A binder for this helix-turn-helix transcriptional regulator from Halobacteria faces a mixed chemical problem. The site is largely helical, and it scatters a few nonpolar patches among amides and charges of both signs. Covering the nonpolar parts releases ordered water, but any polar group buried along the way loses its water too and needs a new partner. Every structure and binding verdict below is computed, and none has been tested by experiment.

The target sequence, possibly one domain of the protein, is: MNDLTGFQRDLLFVCAGHDHPSGQDIKAHIEEYLGGEVNNGRLYPNLDILVEAGLVEKGTLDQRTNYYELTEEGRRAIRQRWAWERRQHSRASDARSDNTVGSSAD

The starting binder is: SEEEEDDDDDDDYLKDFVKYVKEELAELKEIADKGNKEDAREPLQEEHDEQKSIYNYYKKKPNSKKIKELLEAIEALLEKIEELMEELS

Computed backbone of the complex, before any changes:
């Protein structure tokens, strides 16, 4: 996760959210997230980087179509990022809660 | 036997990559010519980081003609980004 660009991280999360997505499935999902078109020349090299890093595994759906799925390392990286993000969000909620000191009426 | 993979997979990436590079260069030039140069600083750095990541990946691959062309295209893009970043500094 630490060596990934933002785009590569986004692609990893797209792979996590779908069952055996093809490259074009991933493209459609990432385009919706970013609000714009993603060129295949950008998409596929970045997917292949995730495969080389051992975070994603490339397999075959049929003779013409490949899919990309998380490896165990990829799932671990996602869990670590989620845990960190959850902690940051909880800190923001705790900061707001500090302003409710007098709400212990019951 | 004709165990030819679809060698076009590499060709597809090259054609799409060249198109991608041209589009990115045009956008960066438009930002540099028209927009607030401070607004371009962060996008230029992000593009540079991404292209450097792709470059490092492909330079480890067997040095085929297609890989060489990809690396040359990435180098050209990195040079343009660096020129624009220098103009903004």
């Amino acid at each position: 996760m630490n060596d990934l660009t933002g785009f590569q991280r986004d692609l990893l999360f797209v792979c996590a959210g779908h069952d055996h997505p093809s490259g074009q499935d991933i493209k459609a999902h990432i385009e919706e997230y970013l609000g714009g078109e993603v060129n295949n020349g950008r998409l596929y090299p970045n997917l292949d980087i995730l495969v080389e890093a051992g975070l994603v595994e490339k397999g075959t759906l049929d003779q013409r179509t490949n899919y990309y799925e998380l490896t165990e390392e990829g799932r671990r990286a996602i869990r670590q990022r989620w845990a960190w993000e959850r902690r940051q969000h909880s800190r923001a909620s705790d900061a707001r809660s500090d302003n409710t000191v007098g709400s212990s009426a019951d | 036997s004709e165990e030819e993979e679809d060698d076009d997979d590499d060709d597809d990436y090259l054609k799409d990559f060249v198109k991608y590079v041209k589009e990115e260069l045009a956008e960066l030039k438009e930002i540099a010519d028209k927009g607030n140069k401070e607004d371009a600083r962060e996008p230029l750095q992000e593009e540079h980081d991404e292209q450097k990541s792709i470059y490092n990946y492909y330079k480890k691959k067997p040095n085929s003609k297609k890989i060489k062309e990809l690396l040359e295209a990435i180098e050209a893009l990195l040079e343009k980004i660096e020129e624009l970043m220098e103009e903004l500094s």

At the start, the binder's first helix sets Y13 against target Y44, D16 against target N40, F17 against target G41, and Y20 against target N39 and R42. On its second helix, E50 lies against target F7, forms a salt bridge with target R42 and hydrogen-bonds to target N46, while S53 hydrogen-bonds to target Q8. Binder I54 and Y58 meet target P45, and binder Y57 covers target D48, I49 and E52.

Each mutant is compared with the parent sequence, meaning the best design up to that point. Changes always refer to the binder.

## Mutant 1

Y13→K + I67→V is predicted to be beneficial. On the first helix, Y13 rests against target Y44, whereas the lysine forms a salt bridge with target D48. A long, flexible cation suits that carboxylate, although it also comes near the like charge of target K58. Position 67, on the third helix, has no lasting target contact with either side chain. The salt bridge is the likelier source of the gain, but the changes are not tested apart. Both enter the parent sequence.

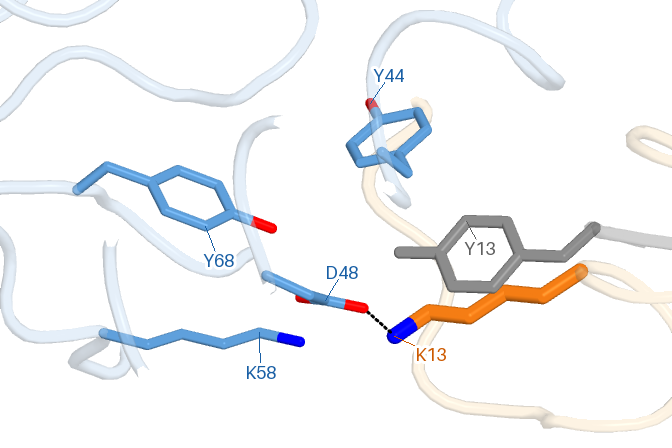
Y13→K with target Y44, D48, K58 and Y68; in the close-ups, the old side chain is gray, the new one orange and the target's residues blue. Only one of the repeated predictions is pictured each time, with dashes for its possible hydrogen bonds; the text counts only contacts that most of the models share.

## Mutant 2

D6→I + Y20→Q gives a much poorer predicted binder. Loop position 6 stays clear of the target either way. The ring of Y20, however, lies across target N39, G41 and R42, and glutamine keeps none of these contacts. The binder shifts: its F17 now meets target R42, but its K13 leaves target D48 and K58, and its E23 loses a hydrogen bond that it makes to target N39 in the parent. A broad ring may be needed to seat the first helix. Neither change is kept.

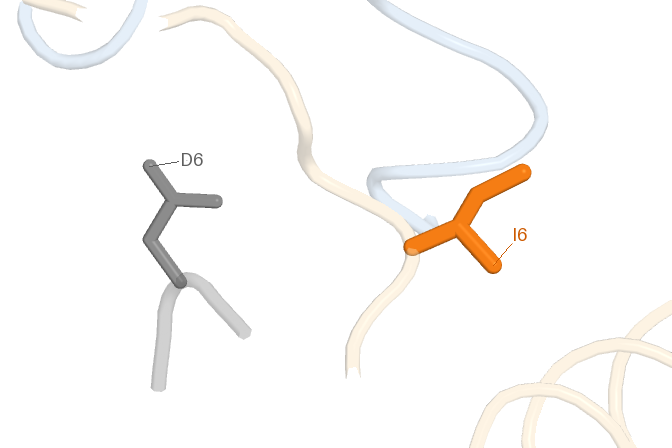
D6→I, with the old binder laid onto the new pose and no target residue near enough to draw.

## Mutant 3

With D9→E + Y58→E, predicted affinity is higher. On the first helix, D9 has no persistent target contact, while the longer glutamate just reaches target K58, a plausible electrostatic match. On the second helix, Y58 only grazes target P45 in the parent, and its replacement makes no regular contact. Such small differences do not clearly explain the gain or assign it to either change. Both are carried forward.

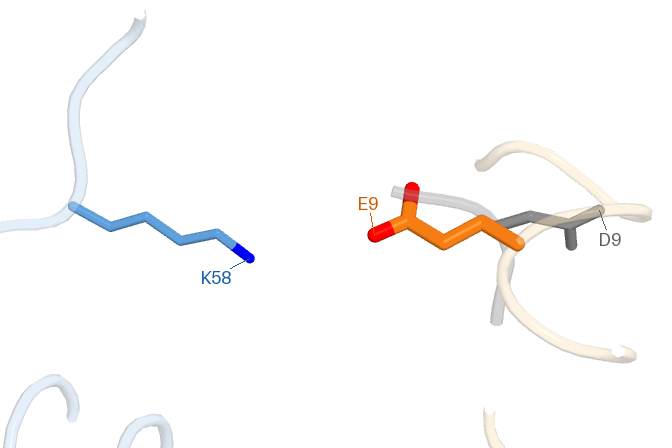
D9→E beside target K58.

## Mutant 4

L28→I + S89→A is predicted to be strongly deleterious, and the binder can no longer be placed reliably on the target. Neither L28 in the first helix nor S89 at the C-terminus is an interface residue, so contacts offer no explanation. Isoleucine branches nearer the backbone than leucine and might disturb the binder's own packing. The parent sequence stands.

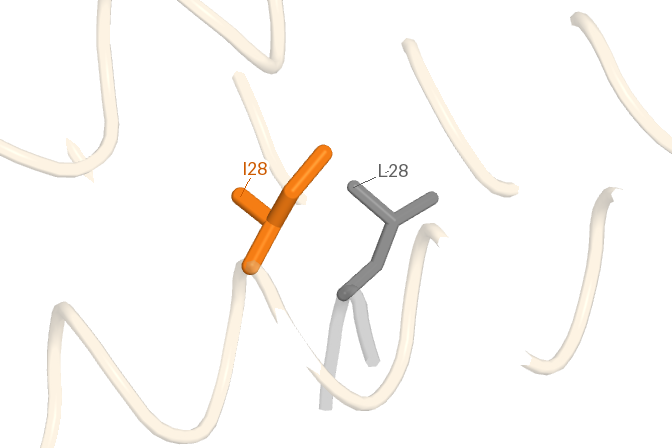
L28→I, with the mutant laid onto the parent's pose and no target residue within drawing range.

## Mutant 5

N56→R + Y57→F is predicted to be neutral. Both positions are on the second helix, where 56 does not engage the target before or after. Phenylalanine at 57 covers target D48, I49 and E52 just as tyrosine does, suggesting that the hydroxyl adds little to what the ring provides. The changes are not adopted.

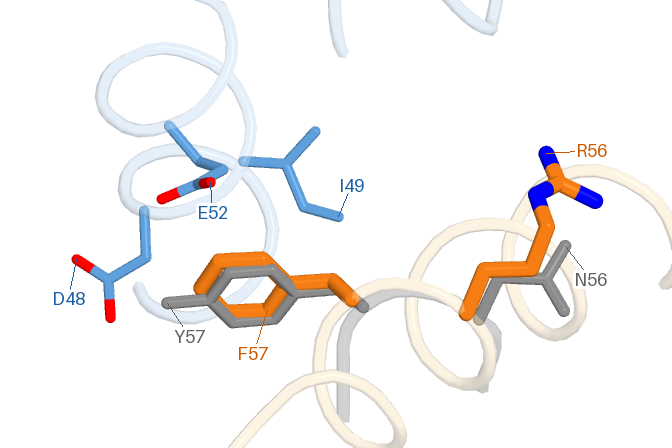
Y57→F and N56→R with target D48, I49 and E52.

## Mutant 6

The predicted effect of D6→E + E58→Y is strongly negative. Position 6 remains away from the target, and the restored Y58 brushes target P45. Elsewhere, binder E23 loses its hydrogen bond to target N39, binder E50 no longer nestles against target N46, and binder I54 loses touch with target P45. The tyrosine may unsettle its neighbours, which would fit mutant 3, but the loop change could also contribute. Glutamate stays at 58 and aspartate at 6.

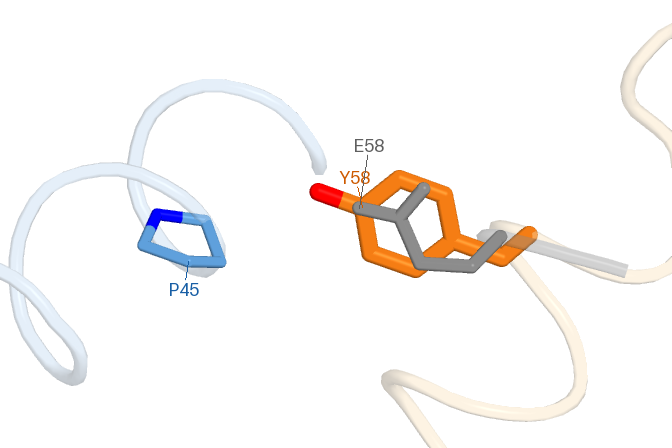
E58→Y next to target P45.

## Mutant 7

Y55→K + L71→K is predicted to bind far worse. These positions, on the second and third helices, make no sustained target contact in either design, yet binder E50 loses its contact with target F7. Replacing large hydrophobic residues with charged ones may loosen the helical bundle that presents the interface. The mutant is discarded.

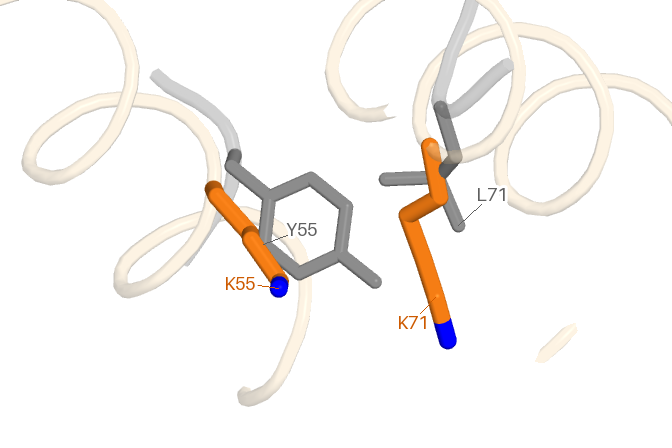
Y55→K and L71→K, with no target residue close enough to show.

## Mutant 8

For D16→H + E50→Y, predicted affinity is much lower, and no dependable binding arrangement emerges. In the parent, D16 only skims target N40 and G41. E50 does much more, fitting against target F7, R42 and N46 while pairing with the arginine's charge and hydrogen-bonding to the asparagine. Tyrosine is bulkier and cannot form that salt bridge, making it the stronger suspect. The parent is retained.

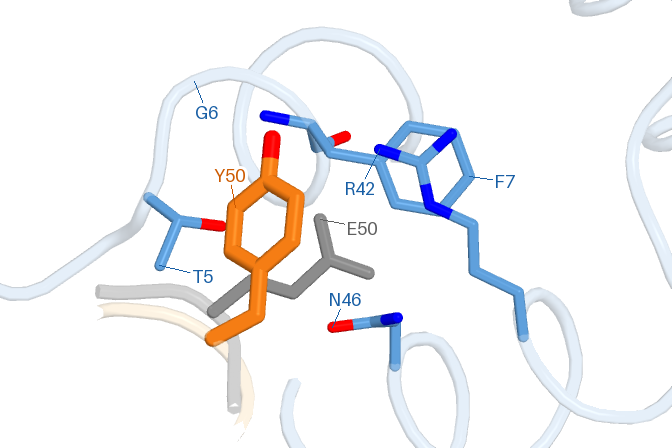
E50→Y, with the mutant laid onto the parent's pose, among target T5, G6, F7, R42 and N46.

## Mutant 9

E23→Q + E50→V is a far poorer predicted binder, with an uncertain position on the target. Glutamine could in principle preserve the hydrogen bond from binder position 23 to target N39. Valine at 50, though, is short and nonpolar, with nothing to offer the polar groups of target R42 and N46, so it probably costs more. Both changes are dropped.

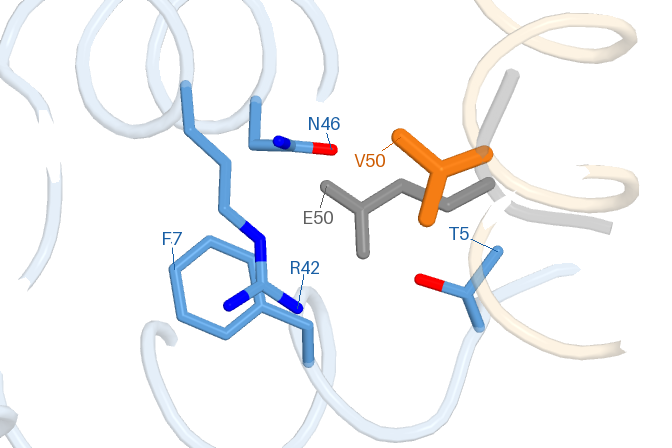
E50→V near target T5, F7, R42 and N46, with the mutant overlaid on the parent's pose.

## Mutant 10

D16→V + Y57→L is predicted to be highly deleterious and yields no trustworthy complex. Leucine keeps position 57 hydrophobic but lacks the flat face that tyrosine and phenylalanine spread over target D48, I49 and E52. Valine, meanwhile, puts a nonpolar group with modest helix propensity where D16 lightly meets target N40 and G41. Either could be responsible, and neither is kept.

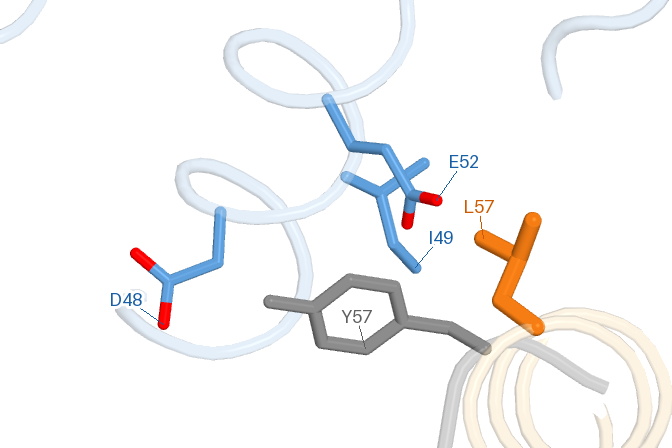
Y57→L with target D48, I49 and E52, the mutant superposed on the parent's pose.

## Mutant 11

Predicted binding is much worse with Y20→H + E23→S, and the binder's placement is unresolved. Histidine is aromatic, but smaller and more polar than tyrosine, and may cover target N39, G41 and R42 less well. Serine may be too short to reproduce the hydrogen bond between binder E23 and target N39. This mutant alone cannot separate the effects, and the parent remains.

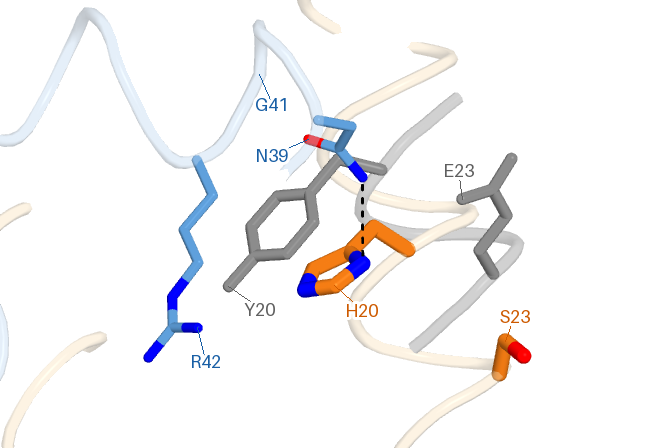
Y20→H and E23→S with target N39, G41 and R42.

## Mutant 12

F17→L + E23→P has a large negative predicted effect, leaving no credible docked structure. In the parent, F17 sits against target P45, and aromatic faces pair well with proline rings in a way leucine cannot copy. Proline at 23 removes the side chain that bonds to target N39 and also lacks the backbone NH that a helix needs. Damage to the first helix could suffice, so the value of F17 stays uncertain. Neither change survives.

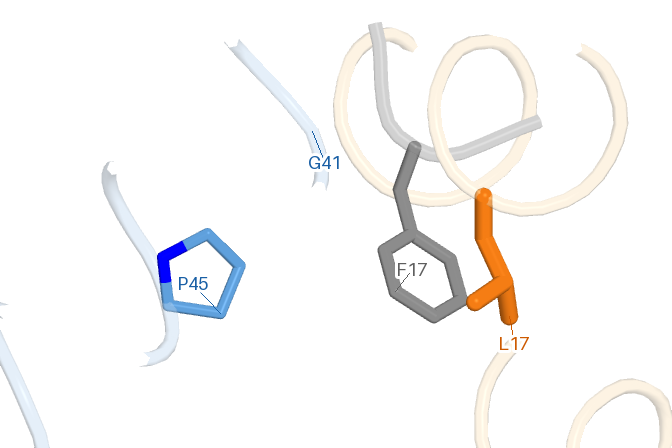
F17→L beside target G41 and P45.

## Mutant 13

Y20→I + S53→T is predicted to bind much worse, with no well-defined orientation on the target. Isoleucine cannot present a flat ring to target N39, G41 and R42. Threonine retains a hydroxyl like the one S53 offers target Q8, but its extra methyl could crowd that bond. Glutamine, histidine and isoleucine at 20 all accompany large losses, which suggests a preference for tyrosine. The parent is unchanged.

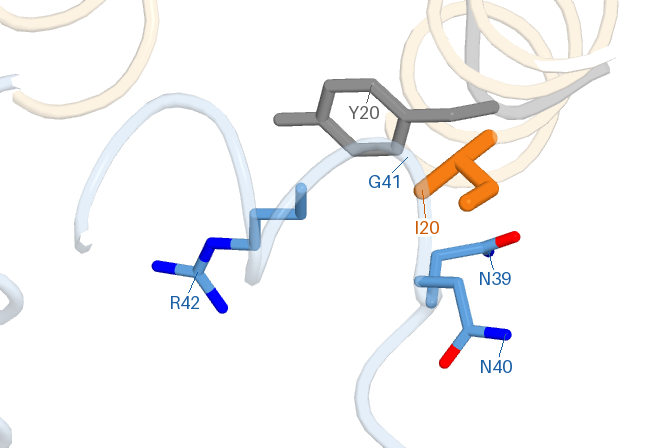
Y20→I, with the mutant placed on the parent's pose, near target N39, N40, G41 and R42.

## Mutant 14

Predicted affinity falls sharply with D49→N + E50→L, and the modelled complex is unreliable. D49, on the second helix, has only a glancing contact with target T5, and asparagine preserves its shape. Leucine at 50 might suit target F7, but would leave target R42 and N46 without their polar partner. Hydrophobic bulk appears to be a poor substitute here, and the mutant is set aside.

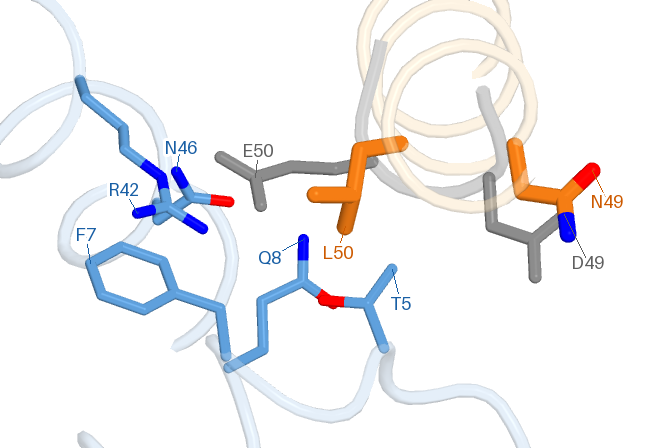
E50→L and D49→N with target T5, F7, Q8, R42 and N46, the mutant laid onto the parent's pose.

## Mutant 15

E50→H + Y57→W makes a much poorer predicted binder, for which no convincing placement is found. Histidine can hydrogen-bond but brings no negative charge to target R42. Tryptophan may be too large for the patch at target D48, I49 and E52, although the loss of E50 could account for everything. Neither is adopted.

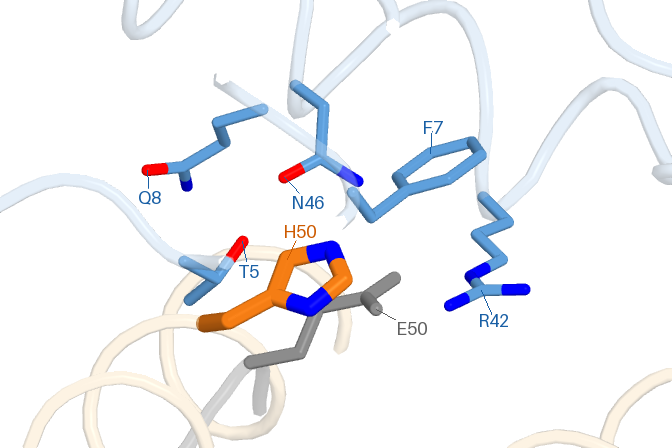
E50→H among target T5, F7, Q8, R42 and N46.

## Mutant 16

With E23→S + Y57→F, predicted affinity is about the same. Phenylalanine again keeps the contacts with target D48, I49 and E52. Serine gives up the hydrogen bond to target N39 and only grazes that residue, so the bond looks dispensable. This points to Y20→H as the likelier cause of the loss in mutant 11. With no gain, the parent sequence stays.

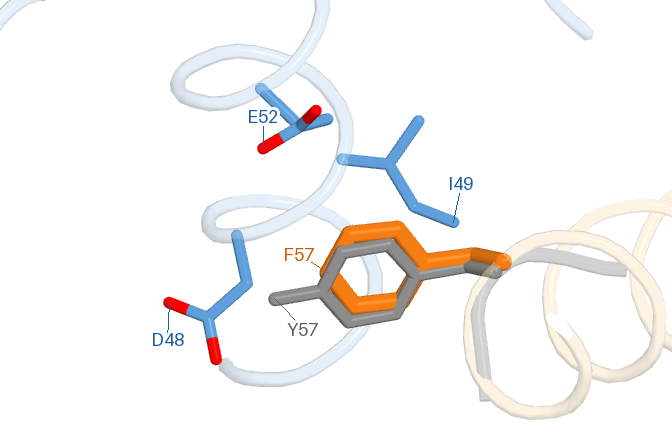
Y57→F against target D48, I49 and E52.

## Mutant 17

D16→Q + D49→G is predicted to be strongly deleterious, and the binding mode becomes uncertain. The light contacts of D16 with target N40 and G41, and of D49 with target T5, hardly explain so large a loss. Glycine may destabilize the second helix right beside E50, or the aspartates may matter more than their contacts imply. Both changes are rejected.

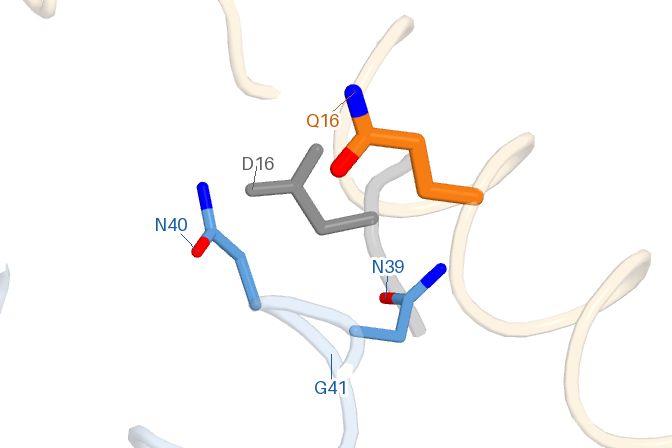
D16→Q near target N39, N40 and G41.

## The design and its site

The best design is mutant 3, which carries D9→E + Y13→K + Y58→E + I67→V. It is predicted to bind far better than the start, and its interface is modelled with confidence.

Its sequence is: SEEEEDDDEDDDKLKDFVKYVKEELAELKEIADKGNKEDAREPLQEEHDEQKSIYNYEKKKPNSKKVKELLEAIEALLEKIEELMEELS

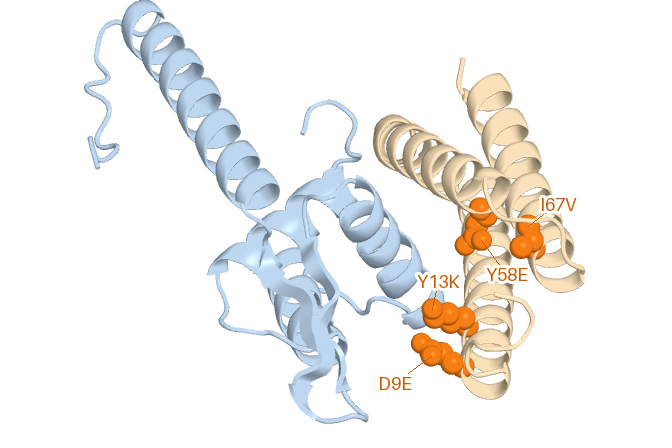
The final complex, with the target pale blue, the binder pale orange and the side chains that differ from the start as orange spheres.

The predictions favor an interface carried by the binder's first two helices, with glutamate at 50 to serve target F7, R42 and N46 together. They favor tyrosine at 20 over target N39, G41 and R42, and tyrosine or phenylalanine at 57 over target D48, I49 and E52. Binder F17 and I54 supply nonpolar cover for target P45, I54 also meets target I49, and binder S53 offers a small hydroxyl to target Q8. Position 23 tolerates serine in place of glutamate.

Around this core, the predictions favor glutamate at 9 and 58 and lysine at 13, though none is tested alone. The case for K13 needs particular care: in the final model it remains near target K58, but its salt bridge to target D48 is no longer evident.

Because the changes come in pairs, the warnings are also inferences. The predictions argue against removing the charge at 50, giving up the rings at 20 and 57, and putting proline or glycine into the binding helices. They also counsel caution at binder D6, D16 and D49 and at hydrophobic binder positions such as L28, Y55 and L71, where changes accompany large predicted losses despite little or no contact with the target.